A binder for this site on a polymerase nucleotidyl transferase domain-containing protein faces mixed chemistry. Arginines and acidic residues share the surface with a phenylalanine, aliphatic side chains and a proline-bearing loop. Charged groups are costly to pull away from water, while nonpolar groups repay burial only if the shapes fit.

The target sequence is: MKTPNPDLVEEIVRRVTSAVHPLRVILFGSAARGEMSPESDIDLLIVMPDGTRRREASRRAYRALSGLGISKDVIVVTESDVKEFGENPSLVIKPALEEGREVYHAAR

The starting minibinder, of 65 residues, is: SLKKILKLIKYNISEFLKNVSELLKNSGGMSEEEIQKNFDYLLNMAIDDLKEDIEDEIAEEEAQQ

This is the structural model for those sequences.
């Protein structure tokens, strides 16, 4: 299967949202493009409010996803990061926003 | 402890250098200004992350006294 199991995606969202209360969760990389292999990581961009302690949020997200038996790469960014790099070249933020799949968006 | 703080510094520097290496590998098609902007972002993020890690370690040690 070249995309992640939808039940796995739902569980990822449930665990991440409970742990860090993000504004958005974006699945990107090979998983979003339907190009996964057994060696592929699940790439997650977690958008948090400005002022977030990134290391704490990252640790909480990784801990929440522990035990799912997946390789994962979690990147925590802020709303300001998205504004600055969503329109400009960047290694991760612009590609994630353009090619990724938003799997969670917090209600305002 | 000093040993834990030195490990945090080493880890954060290692992660920064990995991110810079990826930036340089993937900078084809980027202007010098765009490369500089991404480098400054990575540097500031590493500084903030290291400060956070050190603050957390100090607070944890003080809570155990």
């Amino acid at each position: 299967m070249k995309t992640p199991n939808p039940d796995l995606v739902e569980e990822i969202v449930r665990r991440v949202t409970s742990a860090v209360h993000p504004l958005r969760v974006i699945l990107f990389g090979s998983a979003a493009r339907g190009e996964m292999s057994p060696e592929s990581d699940i790439d997650l961009l977690i958008v948090m409010p400005d002022g977030t302690r990134r290391r704490e949020a990252s640790r909480r997200a990784y801990r929440a996803l522990s035990g799912l038996g997946i390789s994962k790469d979690v990147i925590v960014v802020t709303e300001s990061d998205v504004k600055e790099f969503g329109e400009n070249p960047s290694l991760v933020i612009k590609p994630a926003l353009e090619e990724g799949r938003e799997v969670y968006h917090a209600a305002r | 402890s000093l040993k834990k703080i030195l490990k945090l510094i080493k880890y954060n520097i290692s992660e920064f250098l990995k991110n810079v290496s990826e930036l340089l590998k993937n900078s084809g098609g980027m202007s010098e200004e765009e490369i500089q902007k991404n480098f400054d972002y990575l540097l500031n993020m590493a500084i903030d992350d290291l400060k956070e890690d050190i603050e957390d370690e100090i607070a944890e040690e003080e809570a155990q006294q």

All structures and binding effects here are computed, and would need to be confirmed by experiment. Each design places substitutions in the best binder so far, called the template. The starting template has no reliably modelled position on the target.

The first design changes Lys37 to Met and Glu52 to Tyr, and is a poorer predicted binder. Both positions lie in the binder's second helix. Neither version docks convincingly, so contacts cannot explain the difference, and the template stays.

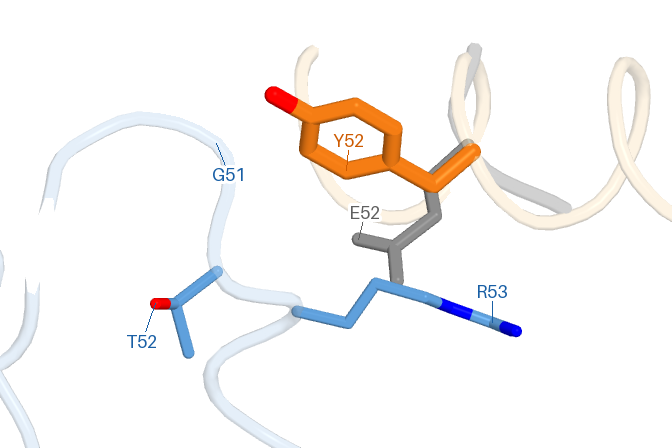
Glu52 to Tyr near target Gly51, Thr52 and Arg53, with the old binder laid onto the new pose, the old side chain gray, the new one orange and target residues blue. Only one of the repeated predictions is pictured each time, with dashes for its possible hydrogen bonds; the text follows the consensus of the predictions, so the two can differ.

Changing Met30 to Trp, Lys37 to Arg and Asn38 to Tyr is expected to enhance affinity greatly. A defined complex now appears. Trp30, in the binder's loop, rests against target Pro89, Ser90 and Leu91. From the second helix, Tyr38 meets target Phe85, Ser90 and Leu91, while Arg37 lies along target Glu84, Phe85 and Asn88 and forms a salt bridge with Glu84. Broad aromatic rings plausibly suit this partly nonpolar patch, though the credit cannot be divided. This design becomes the template.

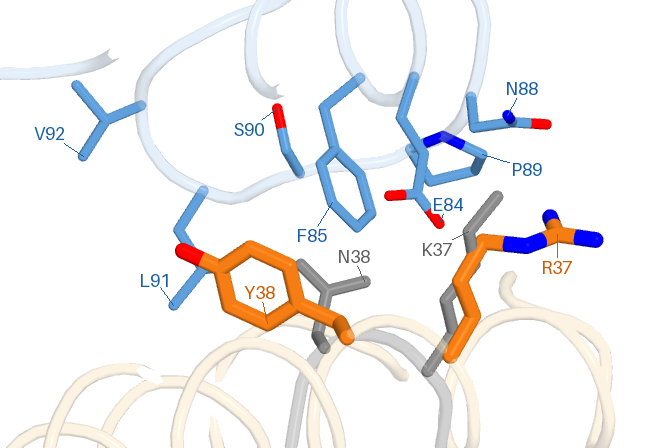
Asn38 to Tyr and Lys37 to Arg beside the target stretch from Glu84 to Val92.

With Tyr41 to His, Asp49 to Tyr and Asp53 to Asn, the binder is predicted to bind far more weakly. In the template's second helix, Tyr41 sits against target Asp81 and Phe85, Asp49 pairs with target Arg54 and Arg55, and Asp53 also pairs with Arg55. Shrinking the ring and removing negative charges could both contribute to the loss of a defined pose.

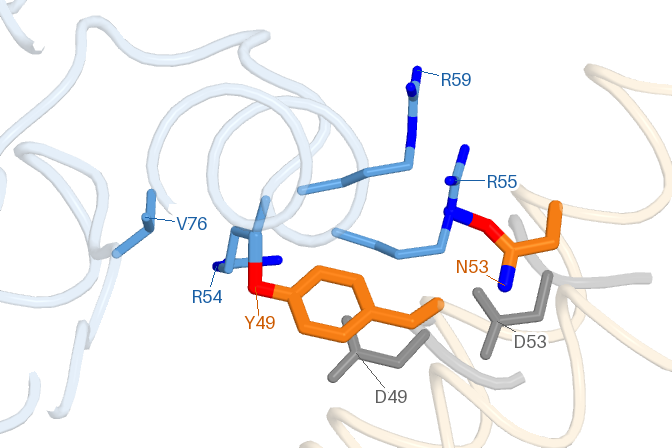
Asp49 to Tyr and Asp53 to Asn, with target Arg54, Arg55 and Arg59.

Lys25 to Arg, Trp30 to Met and Tyr41 to Phe together are predicted to be very harmful. Lys25, in the first helix, has no consistent target contact, so suspicion falls on the others. Methionine lacks the flat face that Trp30 offers the target loop, and phenylalanine lacks the hydroxyl of Tyr41. Docking becomes uncertain.

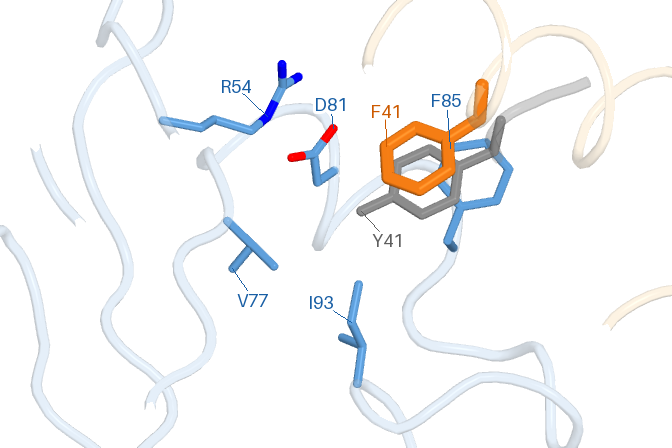
Tyr41 to Phe among target Arg54, Val77, Asp81 and Phe85.

Replacing Glu52 with Asn and Asp56 with Asn is expected to reduce affinity sharply. In the template, both acids form salt bridges with target Arg53, and Asp56 also reaches target Arg59. Glu52 additionally hydrogen-bonds to the backbone of target Arg54, Arg55 and Glu56. These residues begin a helix, where exposed backbone NH groups welcome a carboxylate. A shorter, neutral amide probably serves poorly here, and no dependable pose remains.

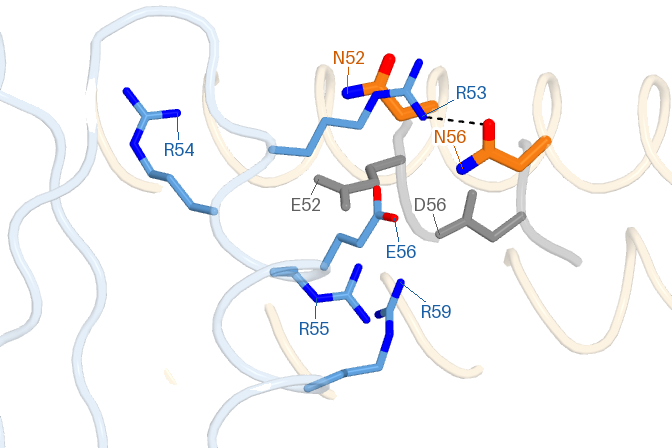
Glu52 to Asn and Asp56 to Asn, with target Arg53 through Glu56 and Arg59.

The next design combines Leu23 to Tyr, Tyr41 to Trp, Met45 to Leu and Glu55 to Asn, and is a much poorer predicted binder. In the template, Leu23 only grazes target Leu91, Met45 leans on target Arg54, and Glu55 pairs with target Arg53. The bulkier ring at 41 may fit badly, but without a settled pose the cause stays open.

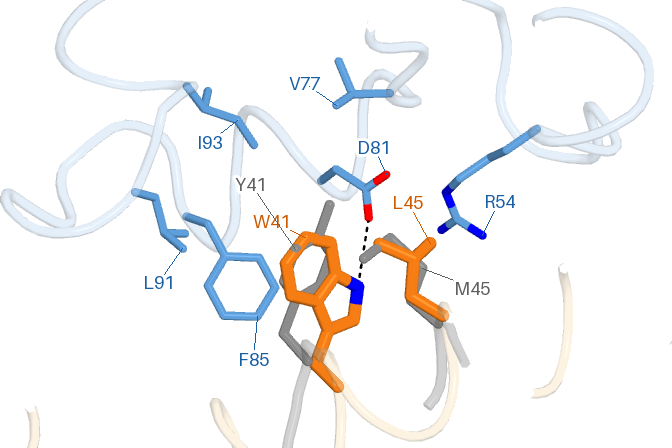
Tyr41 to Trp and Met45 to Leu near target Arg54, Asp81 and Phe85.

Much weaker binding is predicted for Tyr11 to Asp, Trp30 to Met, Tyr38 to Trp and Tyr41 to Met. Tyr11 merely brushes target Arg55, but the other residues supply the template's aromatic contacts from target Asp81 to Leu91. Reshaping them all at once may be why the binder no longer docks reliably.

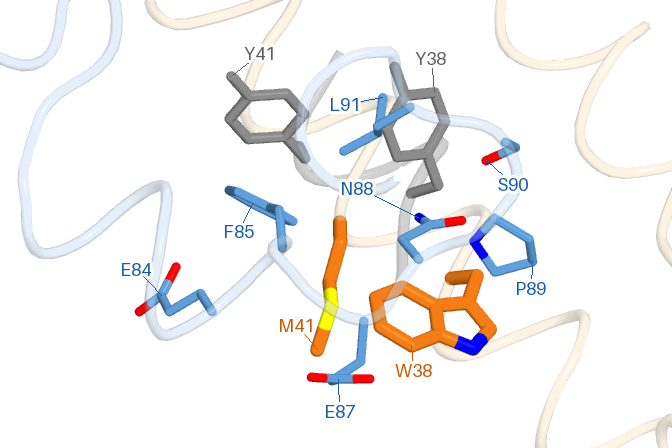
Tyr38 to Trp and Tyr41 to Met, with target Phe85, Pro89, Ser90 and Leu91.

Trp30 to Phe, Arg37 to Lys and Glu52 to Asp are expected to reduce affinity greatly. Each keeps its chemical class, yet the pose becomes doubtful. Phenylalanine offers the target loop less surface, lysine lacks the flat guanidinium that arginine brings to target Glu84 and Phe85, and aspartate may fall short of the target backbone. Charge and aromaticity alone seem insufficient.

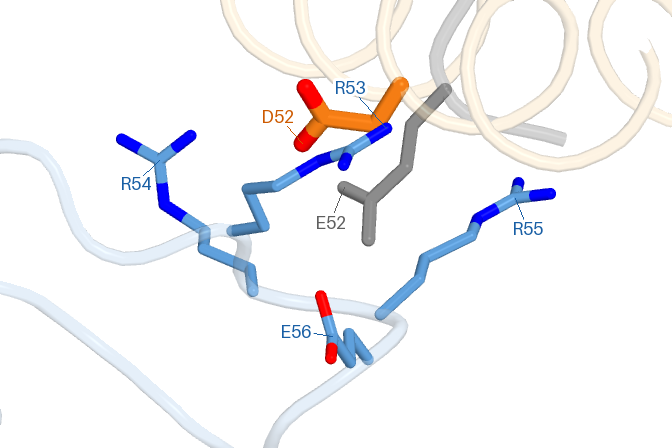
Glu52 to Asp beside target Arg53, Arg54, Arg55 and Glu56.

A design with Glu34 to Gln, Tyr41 to Phe and Glu55 to Gly is predicted to bind much more weakly. In the template, Glu34 touches target Pro89 from the second helix. The hydroxyl at 41 is again missing, and glycine both forfeits the salt bridge to target Arg53 and tends to destabilize helices. No clear complex is modelled to separate these effects.

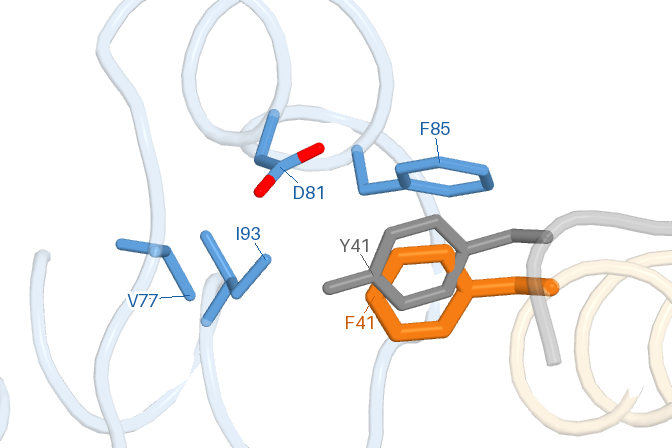
Tyr41 to Phe with target Val77, Asp81, Phe85 and Ile93.

Substituting Tyr38 to Trp, Asp49 to Trp and Glu55 to Asp is predicted to be very harmful. Tryptophan may crowd the space Tyr38 occupies by target Phe85 and Leu91, and at 49 it cannot make salt bridges to target Arg54 and Arg55. The acid facing target Arg53 also shortens, and the binder loses its defined placement.

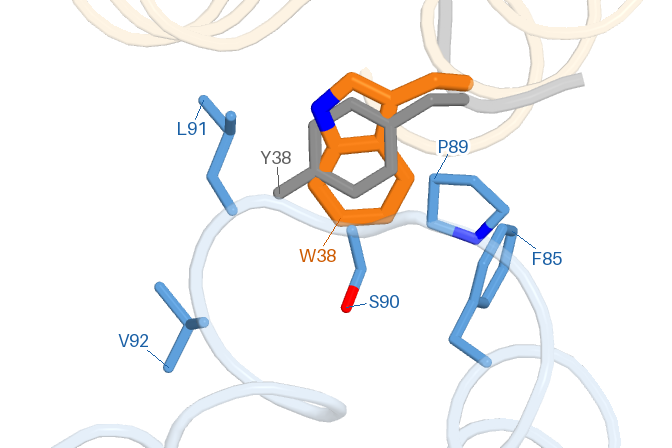
Tyr38 to Trp near target Phe85, Ser90 and Leu91, with the variant laid onto the earlier design's pose.

Tyr11 to Gln, Leu23 to Ile and Glu55 to Tyr give a far poorer predicted binder. The first-helix residues 11 and 23 make only glancing contacts, whereas Glu55 has its salt bridge to target Arg53. Losing that pair could matter, as could altered packing within the binder, but these modest contacts do not fully explain why docking fails.

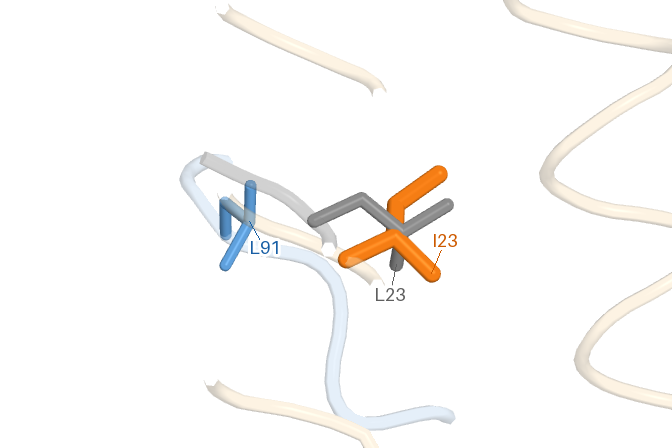
Leu23 to Ile next to target Leu91.

Changing Tyr41 to Met and Glu52 to Tyr is expected to reduce affinity severely. This removes both the ring against target Phe85 and the carboxylate at the start of the target helix. With both regions disturbed, no trustworthy pose survives.

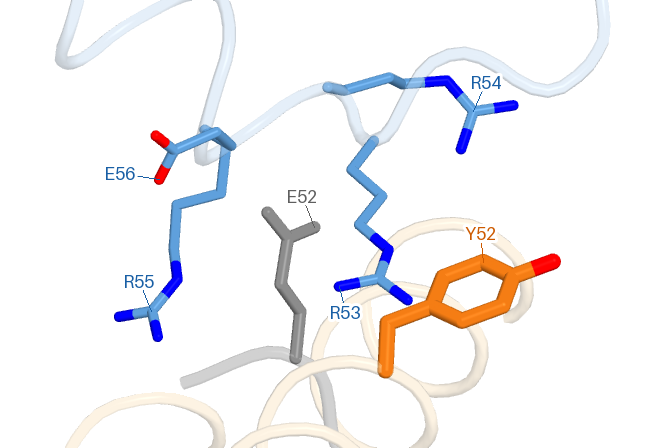
Glu52 to Tyr facing target Arg53 through Glu56.

With Tyr11 to Leu and Lys51 to Ile, the design is predicted to bind more tightly. Leu11 gives up tyrosine's faint contact with target Arg55, and position 51 has no lasting target contact before or after. Meanwhile, binder Glu15 gains a salt bridge to target Arg55. The benefit may therefore be indirect, perhaps through the packing of the binder's helices. Both substitutions enter the template.

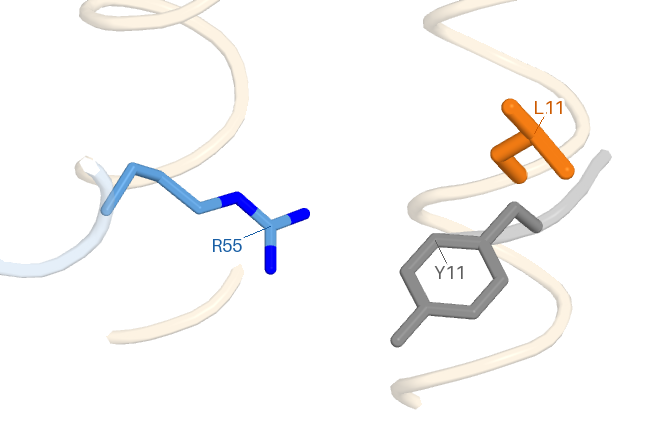
Tyr11 to Leu near target Arg55.

Tyr41 to Phe, Asp49 to Ala and Glu52 to Gln are predicted to be strongly harmful. Glutamine keeps the length of Glu52 but not its charge beside target Arg53, and alanine cannot pair with target Arg54 or Arg55. The loss of a defined pose is consistent with a need for these acids, although the missing tyrosine hydroxyl confounds that reading.

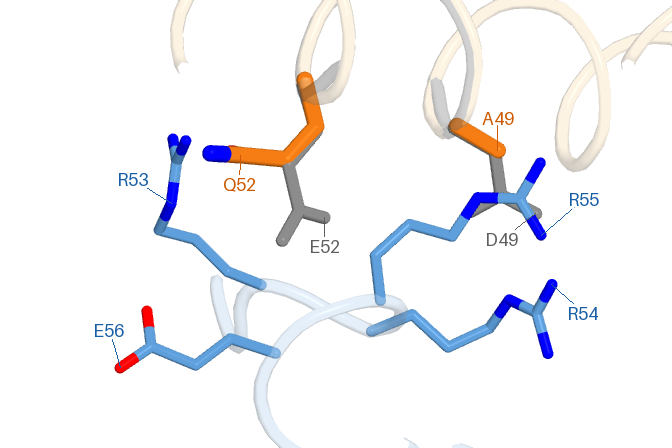
Glu52 to Gln and Asp49 to Ala near target Arg53 through Glu56, with the variant laid onto the earlier design's pose.

The combination of Leu11 to Phe, Asn12 to His, Glu34 to Asp and Met45 to Arg is expected to enhance affinity. His12 lies against target Arg55 in place of asparagine's hydrogen bond, and Phe11 skims the same residue. Asp34 retains the contact with target Pro89. Arg45 keeps the contact with target Arg54 despite their like charges, which is plausible because guanidinium groups can stack. Elsewhere, binder Asp53 gains a salt bridge to target Arg59, while Glu15 loses its own. No single cause stands out, and the whole set joins the template.

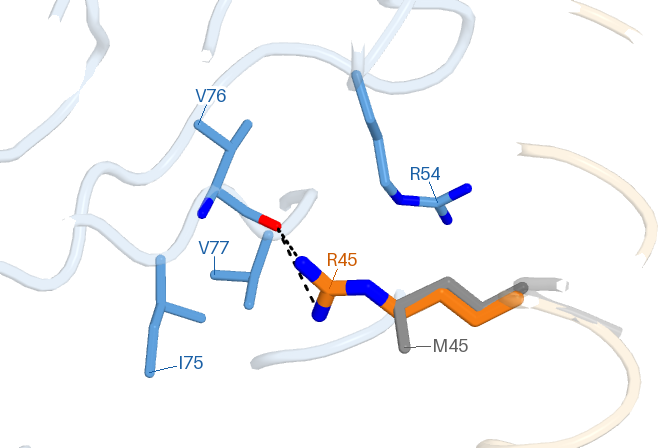
Met45 to Arg beside target Arg54, Ile75, Val76 and Val77.

Leu23 to Glu, Tyr38 to Met, Arg45 to Leu and Asp48 to Tyr make a much poorer predicted binder, which docks differently. Leu45 meets target Ile75 instead of Arg54, and position 48, previously uninvolved, now lies against target Ile75, Val77, Asp81 and Phe85. Positions 23 and 38, however, leave the target. The new nonpolar contacts apparently do not make up for the arrangement they replace.

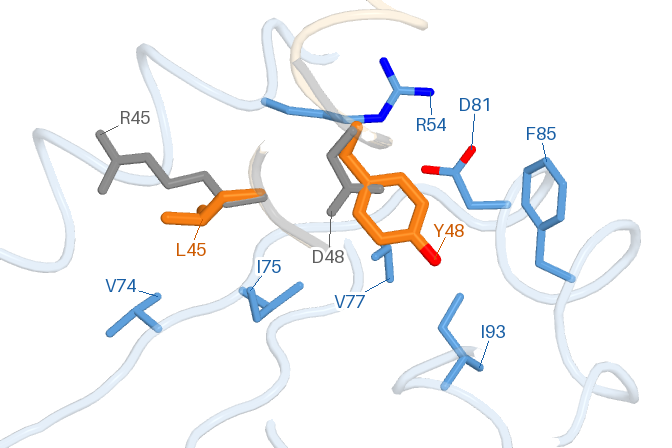
Asp48 to Tyr and Arg45 to Leu with target Ile75, Val77, Asp81 and Phe85, the old binder laid onto the new pose.

Glu22 to Asp and Asp56 to Thr are predicted to be essentially harmless. Position 22 still just reaches target Leu91. Thr56 gives up the salt bridges to target Arg53 and Arg59, but also removes a negative charge near target Glu56, so the effects may offset. This hints that Glu52 mattered more when both acids became asparagine. With no clear gain, the template stays.

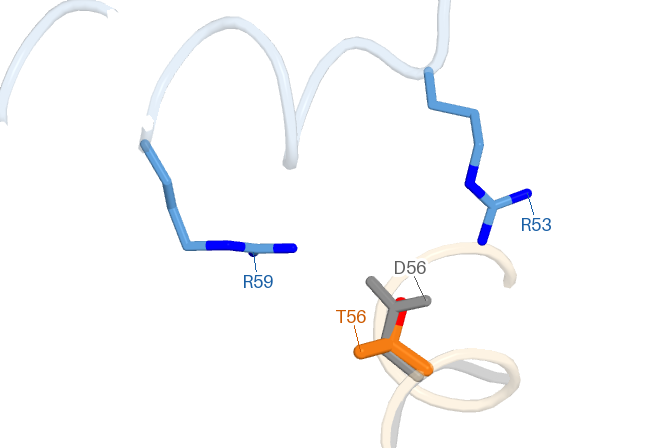
Asp56 to Thr near target Arg53 and Arg59.

Far weaker binding is predicted for Phe11 to Asp, His12 to Trp and Trp30 to Thr. The first two alter the contacts with target Arg55, while threonine is probably too small to cover target Pro89, Ser90 and Leu91 as tryptophan does. The pose is again undefined.

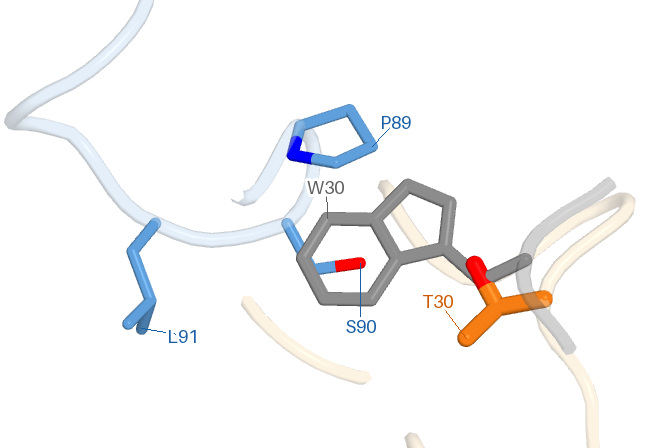
Trp30 to Thr beside target Pro89, Ser90 and Leu91.

The best design overall is thus the template carrying Phe11, His12, Trp30, Asp34, Arg37, Tyr38, Arg45 and Ile51. It is a far better predicted binder than the start, with a confidently modelled interface.

Its sequence is: SLKKILKLIKFHISEFLKNVSELLKNSGGWSEEDIQRYFDYLLNRAIDDLIEDIEDEIAEEEAQQ

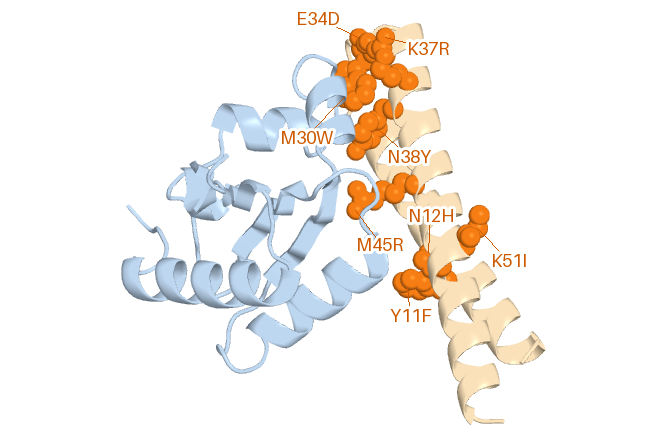
The final complex, with the target pale blue, the binder pale orange and side chains that differ from the start as orange spheres.

The predictions favor a binder that serves two regions of this target, though substitutions always came in groups and individual roles are inferred. Around target Phe85 and the loop from Pro89 to Leu91, they favor fitted aromatic rings: tryptophan at binder position 30 and tyrosine at 38 and 41, supported by arginine at 37 and an acid at 34. At target Arg53, Arg54, Arg55 and Arg59, they favor acids at binder positions 49, 52, 53 and 55, especially a glutamate at 52 that can reach the target backbone. Histidine at 12 and arginine at 45 fit alongside these arginines, while the acid at 56 appears dispensable. The predictions argue against resizing the central aromatics, neutralizing or shortening the central acids, or trading these contacts for nonpolar ones on the neighboring target strand.